# Nanobody mutations against an HxlR family transcriptional regulator

The target is an HxlR family transcriptional regulator from the Terrabacteria group.

Target sequence: MRKEPLCEEIAGEGCGLKKVLNIIGGKWKIMILCVIDNNEVARYGDLRRSVYGITNTMLAQSLKDLETDGLVCRTQYDEMPVRVEYTLTEKAKSLIPILLQLKKWGEENL

Starting nanobody, numbered sequentially along its chain: EVQLVESGGGVVQPGRSLRLSCAASGFTFELNEFHWVRQAPGKGLEWIGNIDMIGDTYYNPSLKSLVTISRDDSTNTLYLQMNSLRAEDTAIYYCARIDYDDPNYIDYYFTSWGKGTLVTVSS

Here is the predicted structure of the unmutated complex.
């Protein structure tokens, strides 16, 4: 039996689950991470087409947030037109197995 | 009916500043990413920078200290501020857009461009 509660204080700032929700919570960010992982390297257009229902504003903001939080790396290549690619950071790659477990749980229970 | 019309070009002395404008019509301005591109005489196209749908700007590293891109969604106008102009900044300056929702969108393809405005930096 696990002796440590998942979240000892729901309103507390120290809870790891709350911290995770703060950076990947919401409708879009987990799906964006999944698409980048599936492609290994993604471009903005790939993400726009693959994340159903997302608007350009929501995608642009979500990518900025993910980059700021250290989950996505934006690489700019000086070409004409400029090429921009998105990849997962090592921190985000370490999250992928956990997301796969959530995916399997959802498929089995929802 | 889609139009991008650059203006503000002309002859300017070295060291001076210049602001170019790009008036847009015929599409939803707020949903587009905008780029500035220039072509110096006898040279290929050079990407200057862009501004995305949430107002974040990205620049060619070689020009980053010299230029500022802004957009005014209320007037459907894109701007390029250029400072400390040099003779090598003489070029035709184009505005261009990307509409990621265009059914014919392809990476490395601008959805449309303007016809350009000439900037000549000459003493």
């Amino acid at each position: 039996m696990r002796k440590e509660p998942l979240c000892e204080e729901i309103a507390g700032e120290g809870c790891g689950l709350k911290k995770v929700l703060n950076i990947i919570g919401g409708k879009w960010k987990i799906m964006i991470l999944c698409v980048i992982d599936n492609n290994e390297v993604a471009r903005y257009g790939d993400l726009r087409r693959s994340v159903y229902g997302i608007t350009n504003t929501m995608l642009a903001q979500s990518l900025k947030d993910l980059e700021t939080d250290g989950l996505v790396c934006r690489t700019q290549y000086d070409e004409m037109p400029v090429r921009v690619e998105y990849t997962l950071t090592e921190k985000a790659k370490s999250l992928i197995p956990i997301l796969l477990q959530l995916k399997k749980w959802g498929e089995e229970n929802l | 009916e889609v139009q991008l019309v650059e203006s503000g070009g002309g002859v300017v002395q070295p060291g001076r500043s210049l602001r170019l404008s790009c008036a847009a019509s015929g599409f939803t301005f707020e949903l587009n990413e905008f780029h500035w591109v220039r072509q110096a005489p006898g040279k290929g196209l050079e990407w200057i920078g862009n501004i995305d749908m949430i107002g974040d700007t990205y620049y060619n590293p070689s020009l980053k200290s010299l230029v500022t891109i802004s957009r005014d969604d209320s007037t459907n106008t894109l701007y390029l501020q250029m400072n400390s102009l040099r003779a090598e900044d003489t070029a035709i300056y184009y505005c261009a857009r990307i509409d990621y929702d265009d059914p014919n969108y392809i990476d490395y393809y601008f959805t449309s461009w303007g016809k350009g405005t000439l900037v000549t930096v000459s003493s």

All structures and binding changes here are computed predictions, not measurements.

## CDR3 and CDR1

What does aspartate in place of the nanobody's Tyr108 do?

Computed binding goes up, and this design becomes the parent sequence. The CDR3 tyrosine lies against the target's Arg43, Pro81 and Arg83, whereas aspartate forms a salt bridge with Arg43, which the binder's Asp107 gives up. A negative charge probably suits this arginine-rich patch.

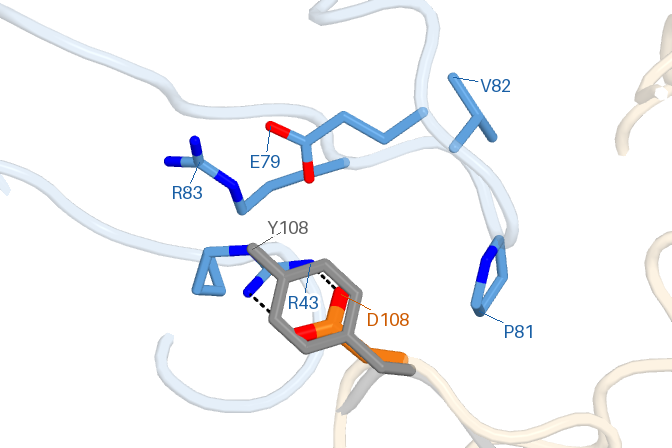
Aspartate (orange) in place of Tyr108 (gray), with target residues in blue, including Arg43, Pro81 and Arg83. The close-ups each come from a single predicted structure, whose polar contacts are dashed; only those that persist from model to model count as bonds in the text.

How does serine in place of Glu30 fare?

Computed binding stays about level, so the parent sequence is kept. Neither side chain makes a lasting contact with the target, which may explain why this CDR1 charge is dispensable.

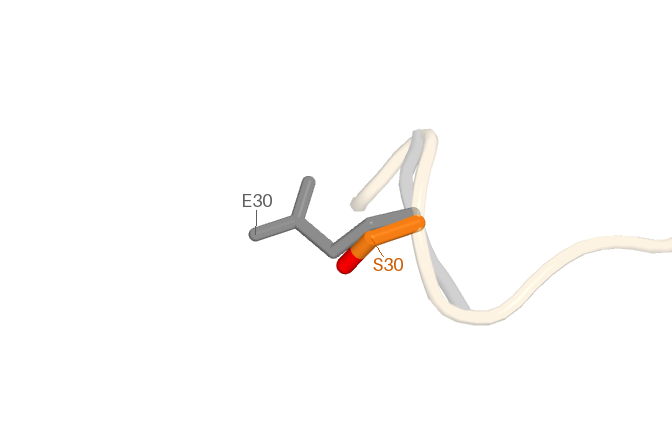
Serine in place of Glu30, with no target residue near enough to draw.

## Around the target's Tyr44

What follows from aspartate in place of Tyr58 and valine in place of Tyr100?

Computed binding goes down sharply, and both mutations are dropped. In the parent sequence, Tyr58 rests on the target's Arg74 and Tyr100 on its Tyr44. The new design cannot be placed reliably, and losing either ring could be responsible.

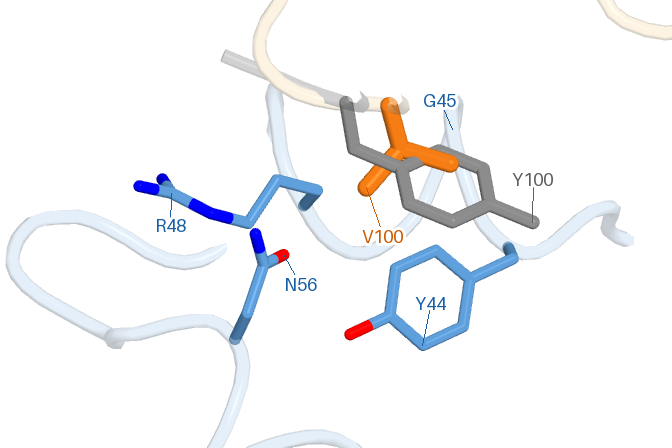
Valine in place of Tyr100, beside target Tyr44, Gly45, Arg48 and Asn56.

What about isoleucine in place of Leu31, glycine in place of Tyr59 and arginine in place of Tyr100?

Computed binding goes down, so the parent sequence stands. Position 31 loses its faint touch on target Asn56, while Gly59 keeps the backbone hydrogen bond to target Gln76. Arg100 still lies against target Tyr44 and adds a backbone hydrogen bond to Asn56. Elsewhere, binder Pro61 leaves target Asp78. No single mutation can be blamed.

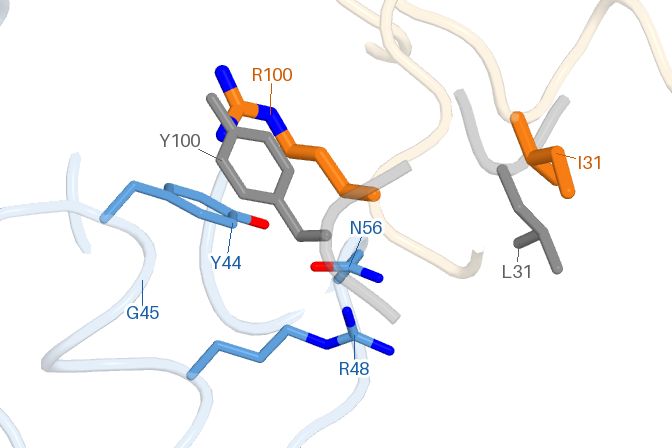
Arginine in place of Tyr100 and isoleucine in place of Leu31, near target Tyr44 and Asn56.

What does glutamine in place of Tyr100 do alone?

It sends computed binding far down and is discarded. No dependable pose emerges, but the parent sequence suggests a reason: tyrosine offers target Tyr44 a broad aromatic surface that a smaller, polar amide cannot match.

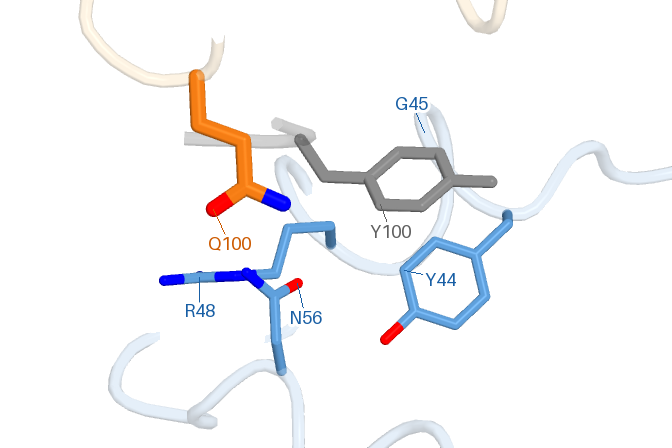
Glutamine in place of Tyr100, overlaid on the parent's pose near target Tyr44 and Arg48.

## CDR2 and its partners in CDR3

How does a design fare with histidine in place of Met53, threonine in place of Tyr59 and glutamine in place of Asp108?

Computed binding goes down steeply, and none is retained. In the parent sequence, Met53 sits against target Tyr44 and Asn56, the Tyr59 backbone bonds to target Gln76, and Asp108 pairs with target Arg43. Glutamine cannot form that salt bridge, but the new pose is uncertain and the three effects are inseparable.

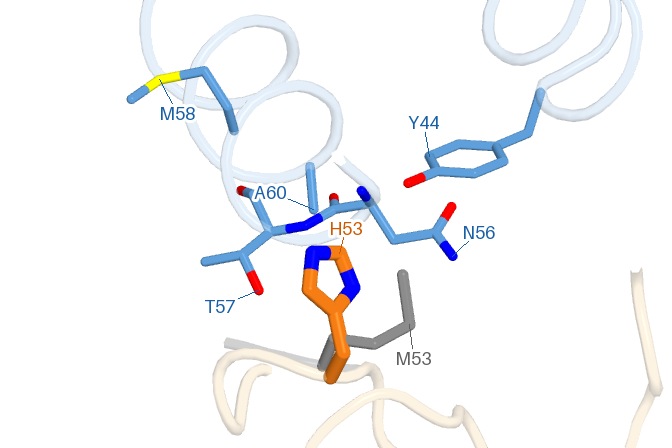
Histidine in place of Met53, overlaid on the parent's pose near target Tyr44, Asn56 and Thr57.

What is the effect of glutamate in place of Ile54?

Computed binding goes down a long way, so isoleucine stays. It nestles against Ala60, Gln61 and Lys64 on a target helix, while the glutamate design has no trustworthy pose. Despite the nearby lysine, this spot appears to want nonpolar packing more than a charge.

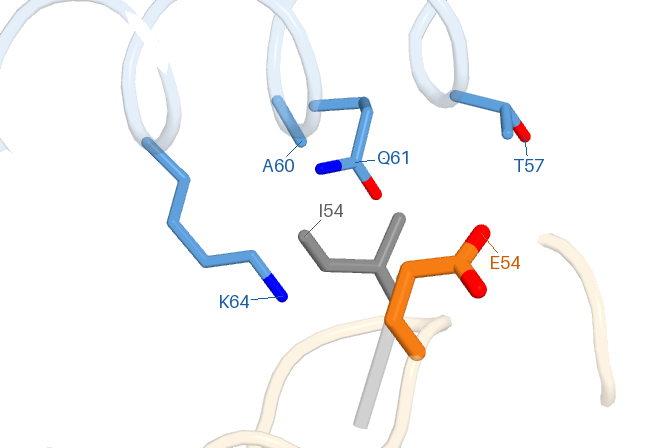
Glutamate in place of Ile54, beside target Thr57, Ala60, Gln61 and Lys64.

What comes of glutamate in place of Asp56 with tryptophan in place of Asp101?

The pair takes computed binding far down and is set aside. The binder's Asp56 forms a salt bridge with target Lys64, and Asp101 pairs with target Arg48 while hydrogen bonding to target Asn56. Lengthening one acid and replacing the other with a bulky ring could disturb both sites, though no reliable pose confirms this.

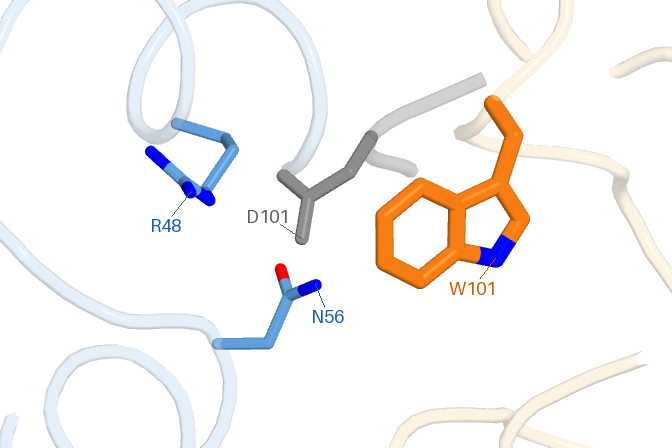
Tryptophan in place of Asp101, overlaid on the parent's pose near target Arg48 and Asn56.

What happens with serine in place of Gly55 and glutamine in place of Tyr109?

Computed binding goes up, and both mutations join the parent sequence. Neither position holds a steady contact with the target before or after, so the contacts leave this gain unexplained.

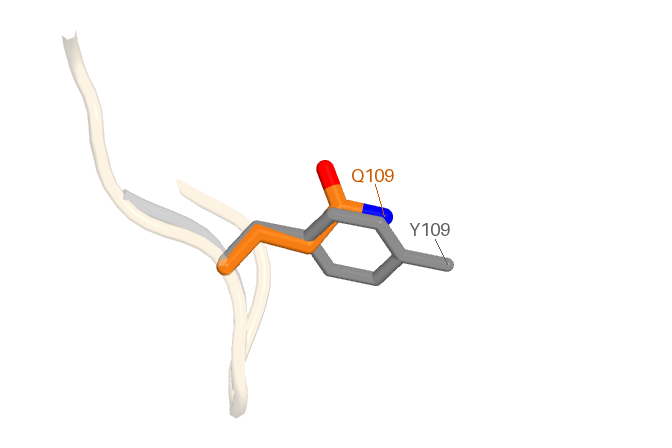
Glutamine in place of Tyr109, with no target residue near enough to draw.

## CDR1 and the far end of CDR3

How does aspartate in place of Leu31 compare?

Computed binding goes up, so Asp31 is carried forward. Both side chains only graze target Asn56, and the contacts offer no clear cause. A polar residue may simply suit this lightly engaged position.

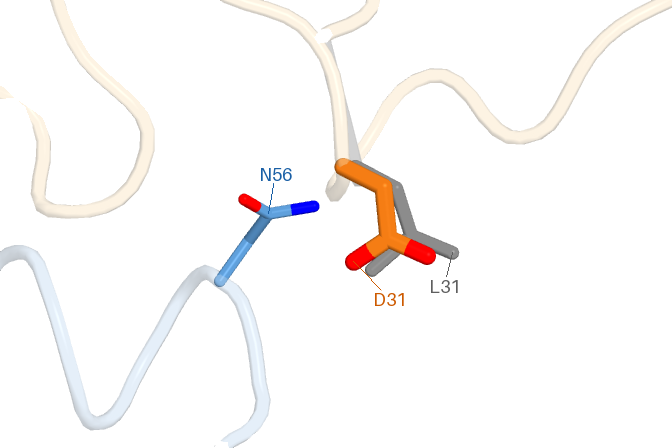
Aspartate in place of Leu31, beside target Asn56.

What does leucine in place of Phe110 change?

It brings computed binding down, and phenylalanine remains. The ring covers Met80 and Pro81 in a target loop, whereas leucine scarcely reaches Met80. Binder Tyr105 also loses contact with target Gly45. Leucine is probably too small to cover this nonpolar patch.

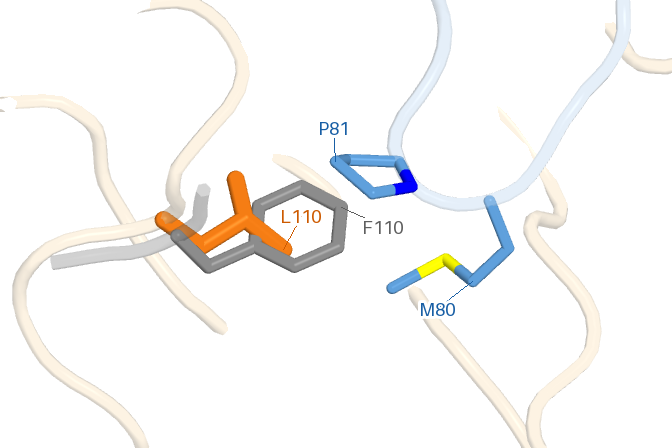
Leucine in place of Phe110, beside target Met80 and Pro81.

And glutamate in place of Asp107?

Computed binding hardly moves, leaving the parent sequence as it is. The longer acid keeps its packing against target Arg43 and adds a salt bridge to it, but remains near the like charge of target Asp46. An extra ion pair need not bring a net gain.

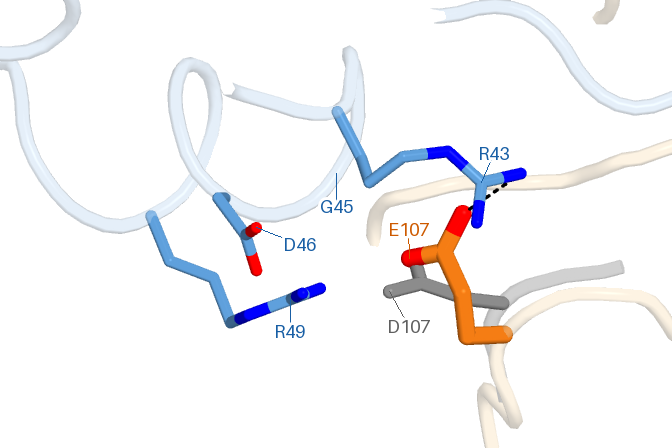
Glutamate in place of Asp107, beside target Arg43, Gly45, Asp46 and Arg49.

What results from glutamine in place of Asp31, alanine in place of Gln109 and leucine in place of Phe110?

Computed binding goes down, and the design is dropped. Gln31 gains hydrogen bonds to target Asn56 and Thr57, but position 109 loses a light touch on target Pro81, and Leu110 again only brushes target Met80. Since that leucine lowers computed binding alone, it likely contributes here.

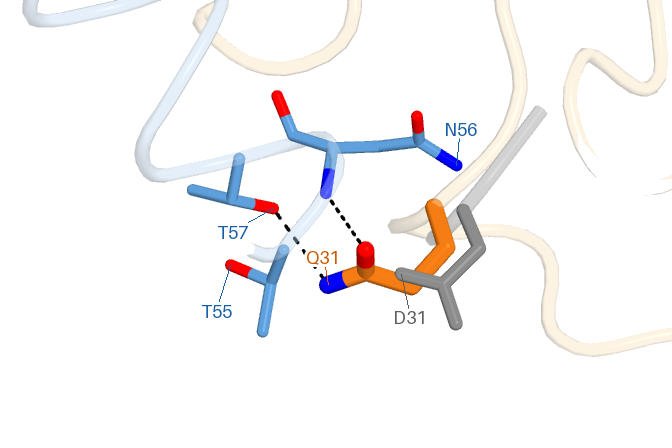
Glutamine in place of Asp31, beside target Thr55, Asn56 and Thr57.

## The target helices carrying Thr57 and Arg48

What is the outcome with serine in place of Glu30, asparagine in place of Asp52 and threonine in place of Met53?

Computed binding goes up, making this the parent sequence. Where methionine lies against target Tyr44 and Asn56, threonine meets target Thr57 and hydrogen bonds to its side chain and backbone. Ser30 and Asn52 lightly touch target Thr57 and Ala60, respectively. Binder Tyr100 gains contact with target Gly45 and Arg48, although Asp101 loses its bond to target Asn56. The loops may fit better overall, but the credit belongs to the set.

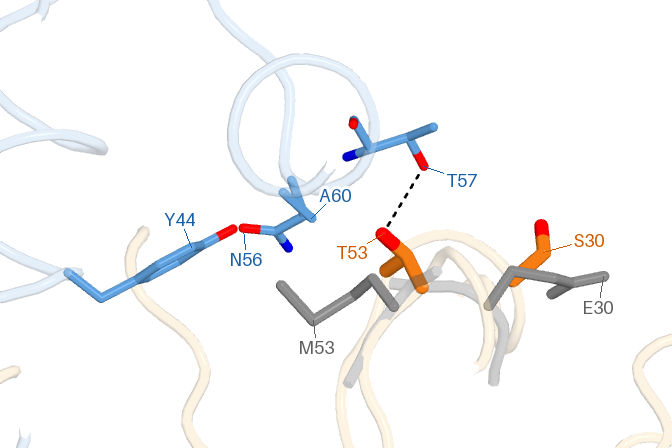
Threonine in place of Met53 and serine in place of Glu30, near target Tyr44, Asn56 and Thr57.

How about serine in place of Asn32 and valine in place of Thr53?

Computed binding is essentially unchanged, and neither mutation is adopted. Ser32 loses a marginal contact with target Asn56. Valine gives up the hydrogen bonds to target Thr57 and leans on Asn56, as binder Asp31 and Ile54 gain contacts along that helix. Threonine's hydrogen bonds therefore seem replaceable.

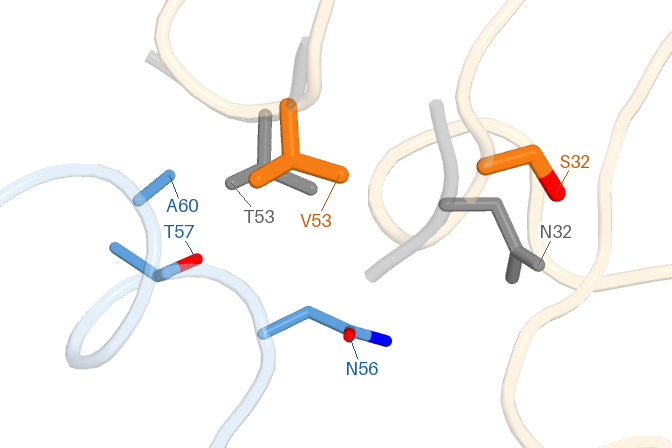
Valine in place of Thr53 and serine in place of Asn32, near target Asn56, Thr57 and Ala60.

What do lysine in place of Ile54, tryptophan in place of Tyr100 and arginine in place of Tyr105 do together?

Computed binding goes down heavily, so the parent sequence stays. There, Ile54 contacts target Ala60 and Gln61, Tyr100 covers target Tyr44, Gly45 and Arg48, and Tyr105 lies against target Arg49. Added positive charge near a basic surface, or the larger ring, could interfere, but the new pose is too uncertain to tell.

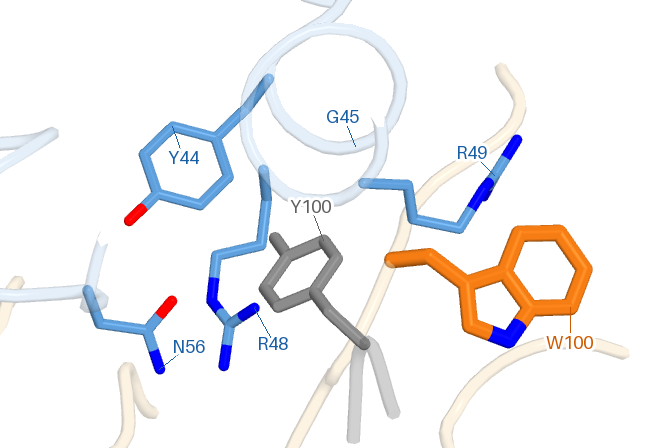
Tryptophan in place of Tyr100, overlaid on the parent's pose near target Tyr44, Gly45 and Arg48.

What happens with alanine in place of Asp31, asparagine in place of Tyr58 and methionine in place of Asp107?

Computed binding goes down, and these mutations are not kept. Asn58 retains contact with target Arg74 and adds a hydrogen bond, while Met107 stays against target Arg43 without the like charge near Asp46. However, position 31 loses its backbone bond to target Asn56, and binder Thr53 loses its hold on target Thr57. These losses may outweigh the gains.

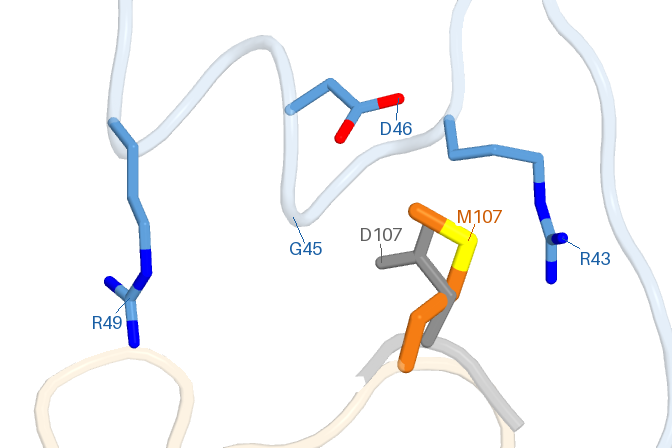
Methionine in place of Asp107, beside target Arg43, Gly45, Asp46 and Arg49.

## The whole interface

The highest-ranked design carries Ser30, Asp31, Asn52, Thr53, Ser55, Asp108 and Gln109, and its computed binding is far above that of the starting nanobody.

Its sequence: EVQLVESGGGVVQPGRSLRLSCAASGFTFSDNEFHWVRQAPGKGLEWIGNINTISDTYYNPSLKSLVTISRDDSTNTLYLQMNSLRAEDTAIYYCARIDYDDPNYIDDQFTSWGKGTLVTVSS

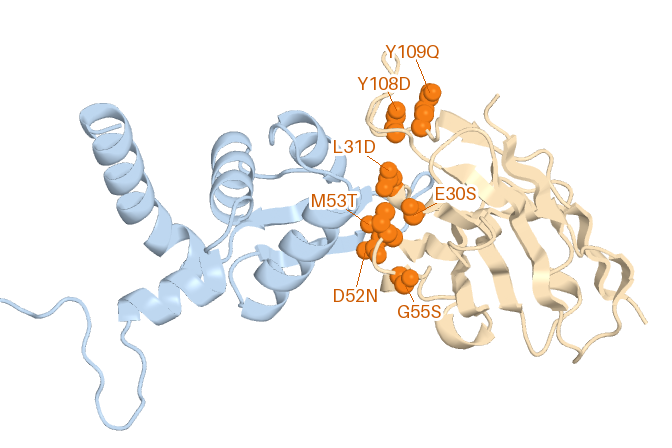
The whole complex, with the target pale blue, the binder pale orange and side chains that differ from the start as orange spheres.

The predictions favor a binder with tyrosine at 100 against target Tyr44, nonpolar isoleucine at 54 against target Ala60 and Gln61, and phenylalanine at 110 against target Met80. The framework's Val37, Leu45 and Trp113, never varied here, also surround that methionine.

Around this packing, the favored design places acids at 56 and 101, opposite target Lys64 and Arg48. Aspartate is also preferred at 31 and 108, although Asp108 ends up against target Pro81 without its earlier salt bridge. Position 53 accommodates a small branched side chain in the combinations tried.

The predictions argue against a charge at 54, a smaller side chain at 110 and replacing Tyr100, and added hydrogen bonds or salt bridges do not reliably raise computed binding.